# Side-chain requirements for a minibinder against rat adipocyte fatty acid-binding protein

The site considered here on rat adipocyte fatty acid-binding protein mixes greasy side chains with lysines, threonines and polar backbone groups, spread over a helix and a neighboring loop. A binder has to shield the nonpolar surface from water without leaving the polar groups short of partners. The starting design is an 88-residue minibinder that meets the site with three helices.

Target sequence: CDAFVGTWKLVSSENFDDYMKEVGVGFATRKVAGMAKPNLIISVEGDLVVIRSESTFKNTEISFKLGVEFDEITPDDRKVKSIITLDGGVLVHVQKWDGKSTTIKKRRDGDKLVVECVMKGVTSTRVYERA

Starting binder sequence: SKKEEAREFLRELEEYFEGKTLDEVREMQREARALLRELRRNPELASKRMIAILKRILRFLAVLLRSGGDPKAVAKELEAAIDAEESQ

Here is the predicted structure of the unmutated complex.
Amino acid sequence: CDAFVGTWKLVSSENFDDYMKEVGVGFATRKVAGMAKPNLIISVEGDLVVIRSESTFKNTEISFKLGVEFDEITPDDRKVKSIITLDGGVLVHVQKWDGKSTTIKKRRDGDKLVVECVMKGVTSTRVYERA
Amino acid sequence: SKKEEAREFLRELEEYFEGKTLDEVREMQREARALLRELRRNPELASKRMIAILKRILRFLAVLLRSGGDPKAVAKELEAAIDAEESQ
């Protein structure tokens, strides 16, 4: 998990509106959320991983143990059950709500942090660099 | 320009609301109001651009509800208001 630790700034975003549509995010929320350029602040405190997202739209923070399910309120105000695992160096975050599921994968690629969001057949790729 | 962005956003709203029911219009009104309340709760974090977009949505919806749900008429009315601002 140390490979992910640090402060990251969003530098590119592809297909995020279509991903959010597939998730069921409302029109007004998508317009506002799509304008945000969040920073991710990732840290480890013992066996607890903390991921903070900061932006002009919303600040959120999740704290979790790998492989342990937890409750999460997403920036778009869904109440989901989340589990985050580390699979071959990739952080895999599955969110489940209302019989639906989405998967968010974080991986390192050179100096970048690449976040892939998948809902059904719709994929968004968001790339971060160290701040 | 800001005015060109405003006109393009009005066309997006017109397209989105084509065929929507009044209940769906009221649902977006509730959504936009809730977002605006949340952004105002943290004014040091709030983006002026985000607030402006939400206010534009709410203005569109207010006119749409008043007109009985004709998005084309609403877009035309609000586009005329944007054009009038050029004469200031």
């Amino acid at each position: 998990c140390d490979a992910f630790v640090g402060t990251w700034k969003l530098v590119s975003s592809e297909n995020f509106d279509d991903y959010m549509k597939e998730v069921g995010v409302g029109f007004a929320t998508r317009k506002v959320a799509g304008m945000a350029k969040p920073n991710l602040i990732i840290s480890v405190e013992g066996d607890l991983v903390v991921i903070r997202s900061e932006s002009t739209f919303k600040n959120t923070e999740i704290s979790f143990k790998l492989g342990v399910e937890f409750d999460e309120i997403t920036p778009d105000d869904r109440k989901v059950k989340s589990i985050i695992t580390l699979d071959g160096g990739v952080l895999v975050h599955v969110q489940k709500w209302d019989g639906k599921s989405t998967t968010i994968k974080k991986r390192r690629d050179g100096d970048k942090l690449v976040v892939e969001c998948v809902m059904k057949g719709v994929t968004s790729t968001r790339v971060y660099e160290r701040a | 320009s800001k005015k060109e962005e405003a006109r393009e956003f009005l066309r997006e709203l017109e397209e989105y609301f084509e065929g929507k029911t009044l209940d769906e219009v009221r649902e977006m009104q509730r959504e936009a109001r809730a977002l605006l309340r949340e952004l105002r709760r943290n004014p040091e974090l709030a983006s002026k651009r985000m607030i402006a977009i939400l206010k534009r949505i709410l203005r569109f919806l207010a006119v749409l509800l008043r007109s009985g749900g004709d998005p084309k008429a609403v877009a035309k009315e609000l586009e005329a208001a944007i054009d009038a601002e050029e004469s200031q």

All structures and binding effects described here, however plausible, are computed rather than measured. Each step edits the incumbent, the best design so far, and is compared with it. Edits always concern the binder, and target residues are marked as such.

## The binder helices facing the target helix

Step 1 combines Ala32Leu and Glu38Asp in the binder's second helix, where Ala32 grazes target Ala28 and Glu38 grazes target Lys58. For this pair, predicted binding is much lower. The variant cannot be placed reliably on the target. Leucine may need more room than position 32 offers, although the effects of the two edits cannot be separated.

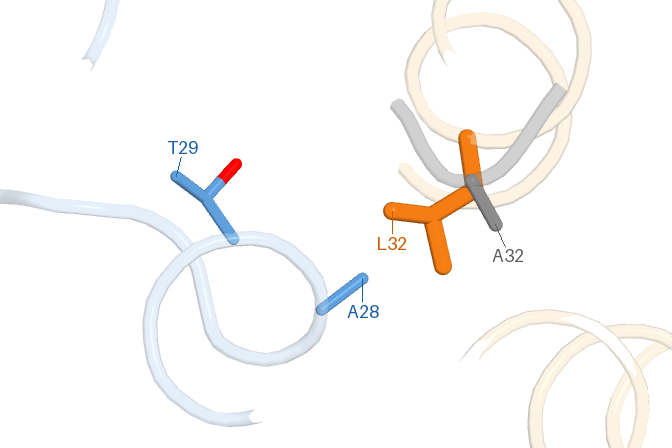
Ala32Leu near target Ala28 and Thr29, with the variant laid onto the incumbent's pose, the old side chain gray, the new one orange and target residues blue. Throughout, dashed lines are the polar contacts of just the one model drawn; the text goes by what most predictions agree on, which may be fewer bonds.

Step 2 pairs Glu31Ser with the same Glu38Asp. Binder Glu31 rests against target Gly26 and Ala28 and hydrogen-bonds to the backbone and side chain of target Thr29. The modelled effect on binding is strongly unfavorable. Neither new residue holds a stable contact, and binder Leu35 shifts from target Thr29 to Val32. Serine is probably too short to replace the carboxylate at the start of the target helix, though Glu38Asp may contribute.

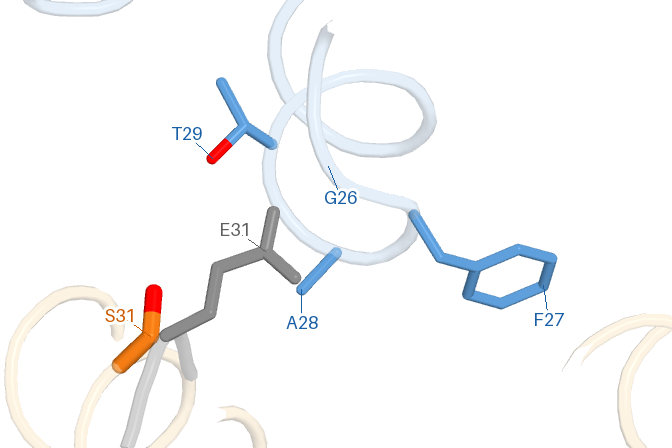
Glu31Ser beside target Gly26, Phe27, Ala28 and Thr29.

In step 3 it is Ile57Phe that is evaluated, at a third-helix position touching target Phe27 and Ala28, and the result is predicted to be a far looser binder than the incumbent. No dependable bound arrangement emerges. Both side chains are hydrophobic, so the size and flat shape of the ring are the likely difficulty.

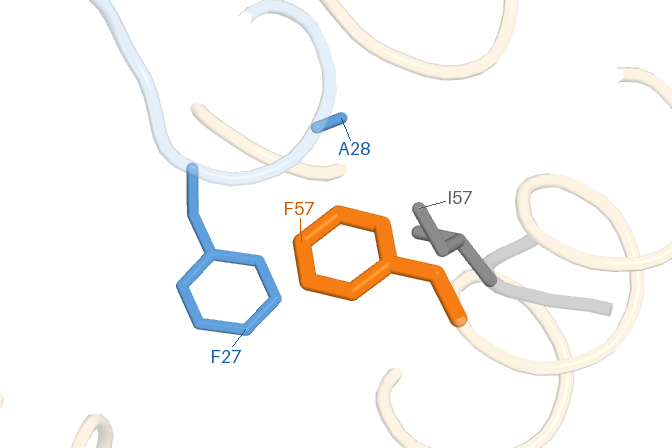
Ile57Phe with target Phe27 and Ala28.

Step 4 introduces Leu13Ile and Arg49His, replacing residues that lie against target Phe27 and Met35, respectively. In terms of predicted binding, the edits make the design inferior to the incumbent. Both new side chains keep the same partners, so the contacts do not explain the decline.

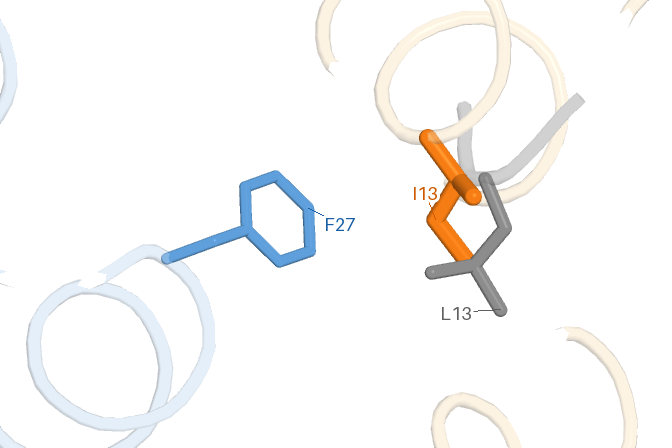
Leu13Ile next to target Phe27.

Step 5 makes Leu35Phe and Leu45Phe. Binder Leu35 covers target Ala28 and Thr29, while Leu45, in a binder loop, lightly brushes target Thr56 and Asn59. The double mutant is expected to bind far less avidly than the incumbent. Its position on the target is uncertain. A ring at position 35 may crowd the target helix, but either edit could be responsible.

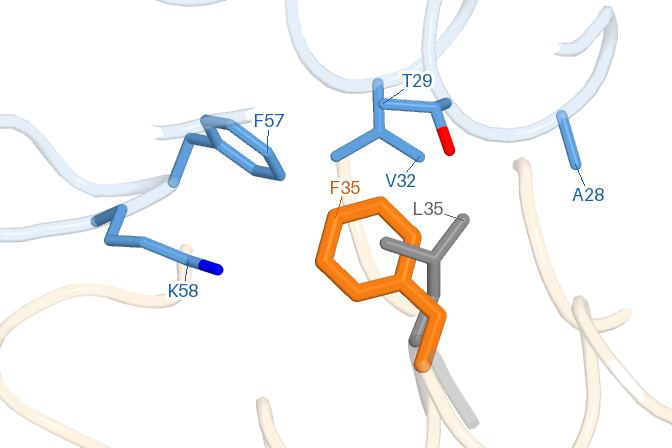
Leu35Phe, overlaid on the incumbent's pose, with target Ala28, Thr29, Val32, Phe57 and Lys58.

Step 6 joins Tyr16Ile to Leu39Ala. Tyr16, on the binder's first helix, leans on target Phe27, and Leu39, on the second, just reaches target Thr56 and Phe57. For these edits, computed binding is much lower. No convincing complex forms in the model. Both side chains shrink, which plausibly leaves the target's aromatic rings less well covered.

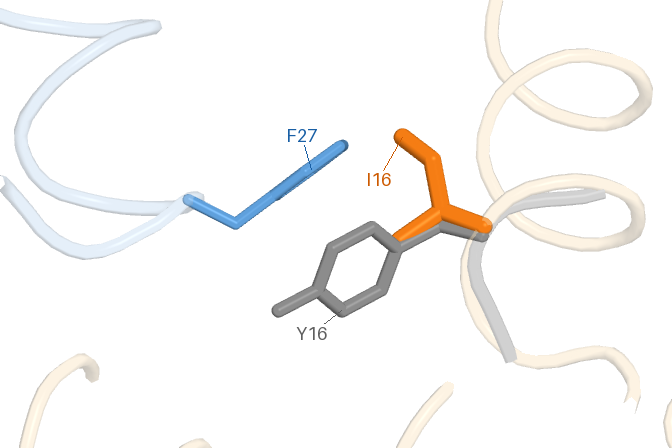
Tyr16Ile, overlaid on the incumbent's pose, with target Phe27.

Step 7 applies Glu31Gln and Leu35Tyr, changing both the hydrogen-bond partner of target Thr29 and the leucine lying over target Ala28 and Thr29. The predicted effect is strongly unfavorable, and the binding geometry is unresolved. Glutamine retains the length of glutamate but lacks its charge, and tyrosine adds bulk. Either change could disturb the fit against the target helix.

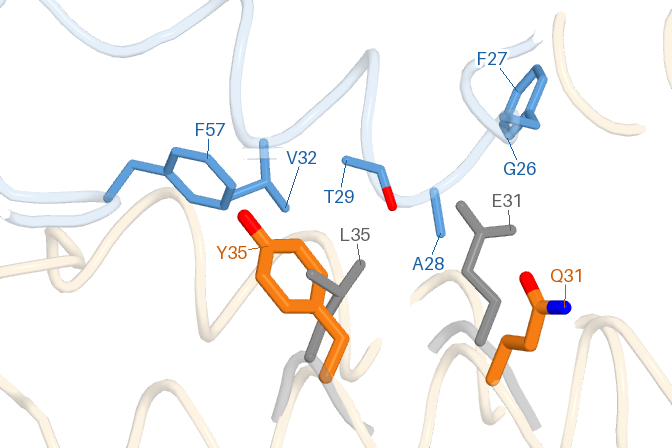
Glu31Gln and Leu35Tyr, overlaid on the incumbent's pose, with target Gly26 through Thr29, Val32 and Phe57.

Step 8 evaluates Leu13Glu with Glu31Leu, replacing a nonpolar neighbor of target Phe27 and, again, the polar partner of target Thr29. The resulting design is modelled as a far looser binder than the incumbent. It has no trustworthy placement. Chemistry suggests two penalties: a charge arrives beside an aromatic ring, and the leucine side chain cannot accept hydrogen bonds.

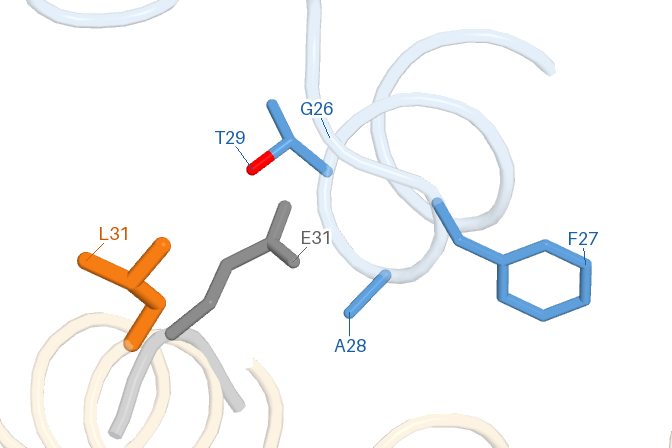
Glu31Leu, overlaid on the incumbent's pose, with target Gly26 through Thr29.

Step 9 tests Ala32Glu alone, at the alanine that skims target Ala28. In predicted binding, this edit leaves the design far inferior to the incumbent. The model again fails to settle on a complex. Together with the leucine variant of step 1, this suggests that position 32 has little room for a larger side chain, charged or not.

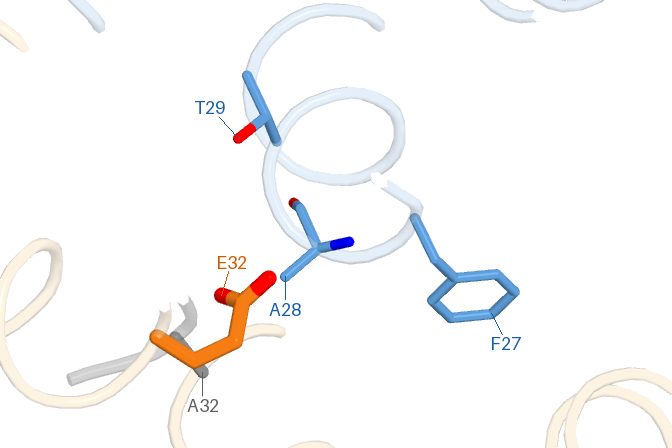
Ala32Glu, overlaid on the incumbent's pose, with target Phe27, Ala28 and Thr29.

## The flanks at target Lys31 and the Thr56–Phe57 loop

Step 10 combines Glu12Arg and Ser47Asn. Binder Glu12 touches target Phe27 and forms a salt bridge with target Lys31, while the binder loop residue Ser47 grazes target Thr56. The mutant is expected to bind less avidly than the incumbent. Arg12 puts a positive charge near target Lys31, and binder Phe9 loses its contact with that lysine. Asn47 remains as marginal as the serine, so charge repulsion is the likelier cause.

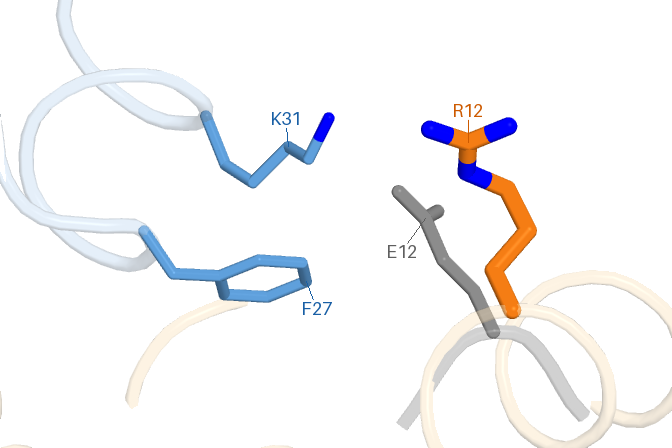
Glu12Arg with target Phe27 and Lys31.

Step 11 makes Leu39Phe and Leu45Arg. Both leucines have only glancing contacts, the first with target Thr56 and Phe57 and the second with target Thr56 and Asn59. For this pair, predicted binding is higher, and both edits are carried forward in a new incumbent.

Binder Phe39 now sits against target Val32 and Phe57. Binder Arg45 lies along target Ser55 and Thr56 and hydrogen-bonds to the backbone of target Phe57, and binder Leu35 gains contact with target Val32. The ring appears to fill space between the target's helix and loop, while arginine has the length to reach a backbone acceptor. Neither edit is tested alone, so the gain belongs to the pair.

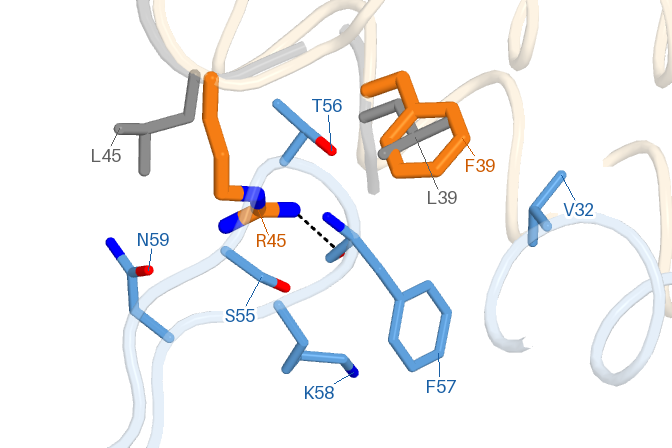
Leu45Arg and Leu39Phe with target Val32 and Ser55 through Asn59.

Step 12 introduces Glu12Met and Arg49Gln, replacing the salt-bridge partner of target Lys31 and the arginine resting on target Met35. The computed effect on binding is unfavorable. Met12 touches target Phe27 and Lys31 but offers no opposite charge, and Gln49 still meets target Met35. Elsewhere, binder Phe9 loses target Phe27 and Lys31, and binder Leu35 loses target Val32. The missing salt bridge and looser packing may both contribute.

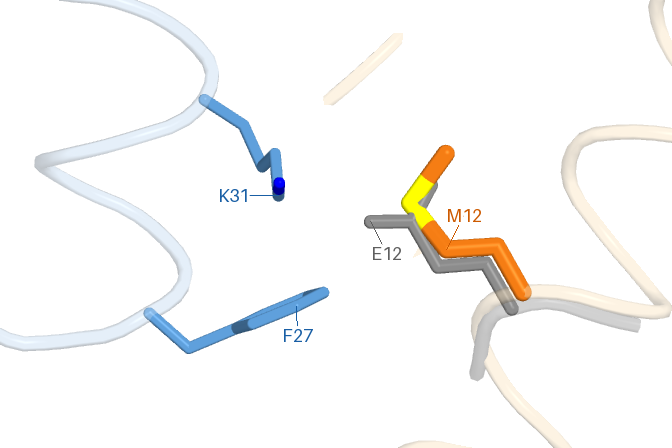
Glu12Met with target Phe27 and Lys31.

## The surface from target Phe27 to Met35

Step 13 evaluates Phe9Tyr with Arg49Trp. Binder Phe9 lies against target Phe27 and Lys31, and binder Arg49 against target Met35. The result is predicted to be a far looser binder than the incumbent.

Tyr9 hydrogen-bonds to the backbone of target Lys31 and touches target Met35, while Trp49 spreads across target Met35, Thr56 and Phe57. Binder Phe17 gains contact with target Phe27 as binder Glu12 loses it. Binder Glu31 trades its backbone hydrogen bond at target Thr29 for one at Phe27, and binder Arg45 leaves target Thr56. The new contacts seem to come at the cost of shifting the interface out of its earlier fit.

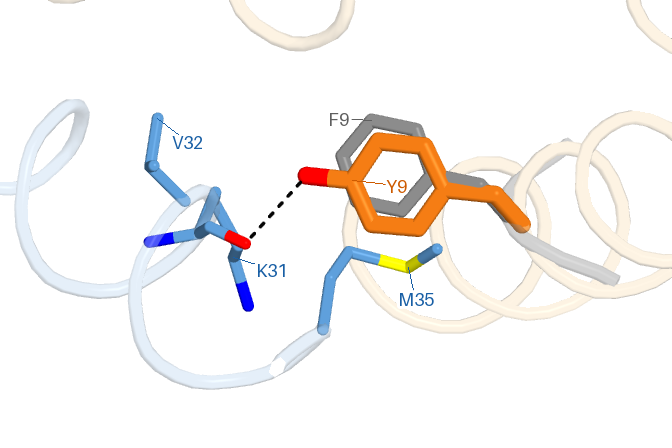
Phe9Tyr with target Lys31, Val32 and Met35, the old binder laid onto the new pose.

Step 14 makes the single edit Phe9Leu, at the same neighbor of target Phe27 and Lys31. In terms of predicted binding, it makes the design superior to the incumbent, and it is carried forward. Leu9 keeps both partners, so the contacts alone do not account for the gain. A smaller, more flexible nonpolar side chain may fit this space more easily than an aromatic ring.

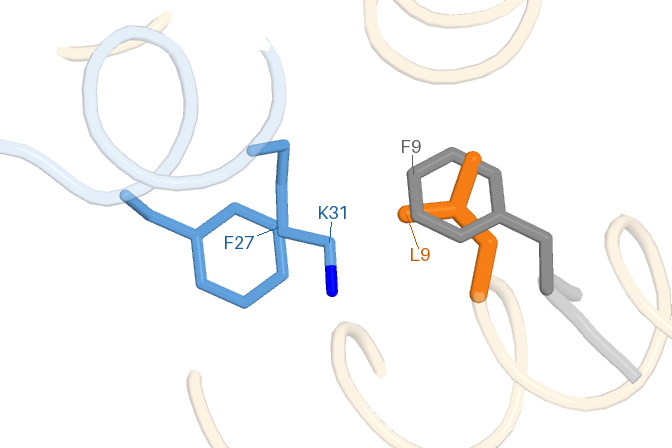
Phe9Leu with target Phe27 and Lys31.

Step 15 tests Ile53Leu on the third helix, where the incumbent's isoleucine only brushes target Lys31 and Met35. The mutant is expected to bind about as well as the incumbent and is not adopted. Leu53 makes firmer contact with target Lys31, apparently with little net benefit.

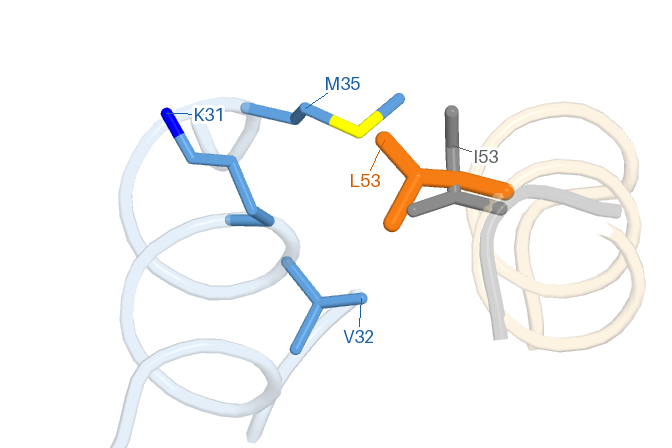
Ile53Leu with target Lys31, Val32 and Met35.

Step 16 pairs Leu10Val with Glu12Asp. Binder Leu10 has no persistent target contact, whereas Glu12 touches target Phe27 and pairs with target Lys31. For these edits, predicted binding is roughly steady, and the incumbent stays. Val10 likewise makes no lasting contact, and Asp12 preserves both the packing and the salt bridge. Alongside the arginine and methionine variants, this suggests that negative charge matters more than length at position 12.

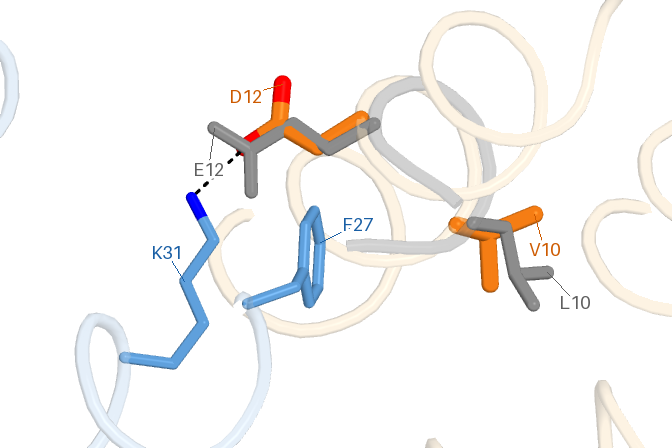
Glu12Asp and Leu10Val with target Phe27 and Lys31.

Step 17 applies Leu54Asp to a third-helix leucine that rests on target Val32. The modelled effect on binding is strongly unfavorable. Asp54 finds no stable partner on the target, and binder Arg45 loses contact with target Ser55. A short, charged side chain is probably costly to bury here and cannot replace the nonpolar packing against valine.

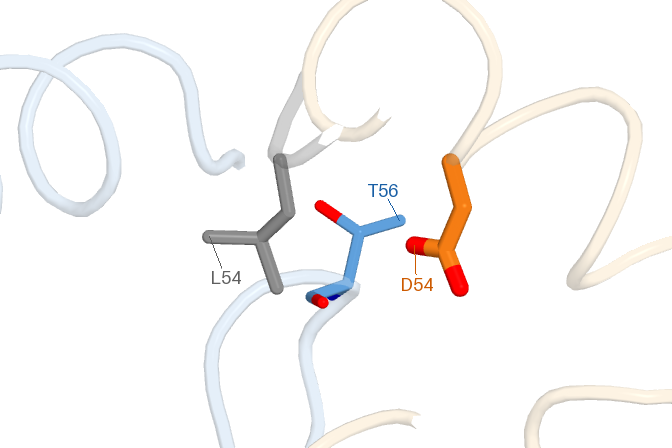
Leu54Asp with target Thr56, the old binder laid onto the new pose.

## The interface as a whole

The best design is that of step 14, carrying Phe9Leu, Leu39Phe and Leu45Arg. It is predicted to bind far better than the starting design, and its interface is modelled with confidence.

Final binder sequence: SKKEEARELLRELEEYFEGKTLDEVREMQREARALLREFRRNPERASKRMIAILKRILRFLAVLLRSGGDPKAVAKELEAAIDAEESQ

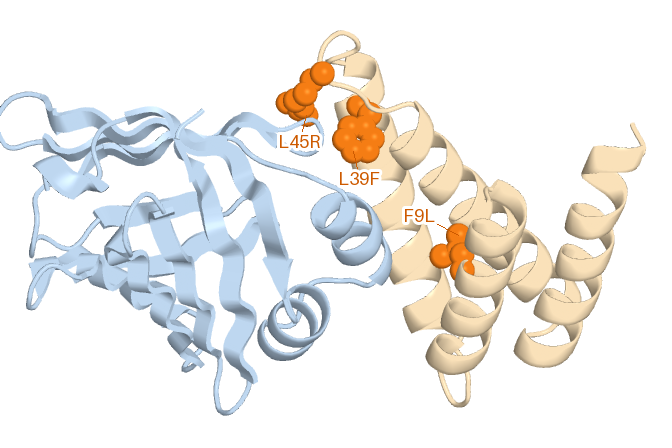
The final complex, with the target pale blue, the binder pale orange and the side chains that differ from the start shown as orange spheres.

The predictions favor a close nonpolar fit around target Phe27, supplied by binder Leu9, Leu13, Tyr16, Met28 and Ile57. Aliphatic side chains are preferred to phenylalanine at positions 9 and 57. Binder Leu35, Phe39, Met50 and Leu54 extend this cover over target Val32, with Phe39 and Met50 reaching target Phe57, and Arg49 and Met50 meeting target Met35.

The favored polar residues each have a specific partner. Glutamate at binder position 31 hydrogen-bonds to the backbone of target Ala28 and Thr29 and to the threonine side chain. An acidic residue at position 12 pairs with target Lys31. Arginine at position 45, introduced together with Phe39, engages the backbone of the target loop.

Single edits argue against aspartate at binder position 54, glutamate in place of the small Ala32, and phenylalanine at 57. Paired edits argue, less conclusively, against replacing Glu31 or Arg49, removing the negative charge at 12, placing an aromatic ring at 35, or shrinking the side chains at 16 and 39. Added contacts appear to help predicted binding only when the existing packing and polar pairings stay in place.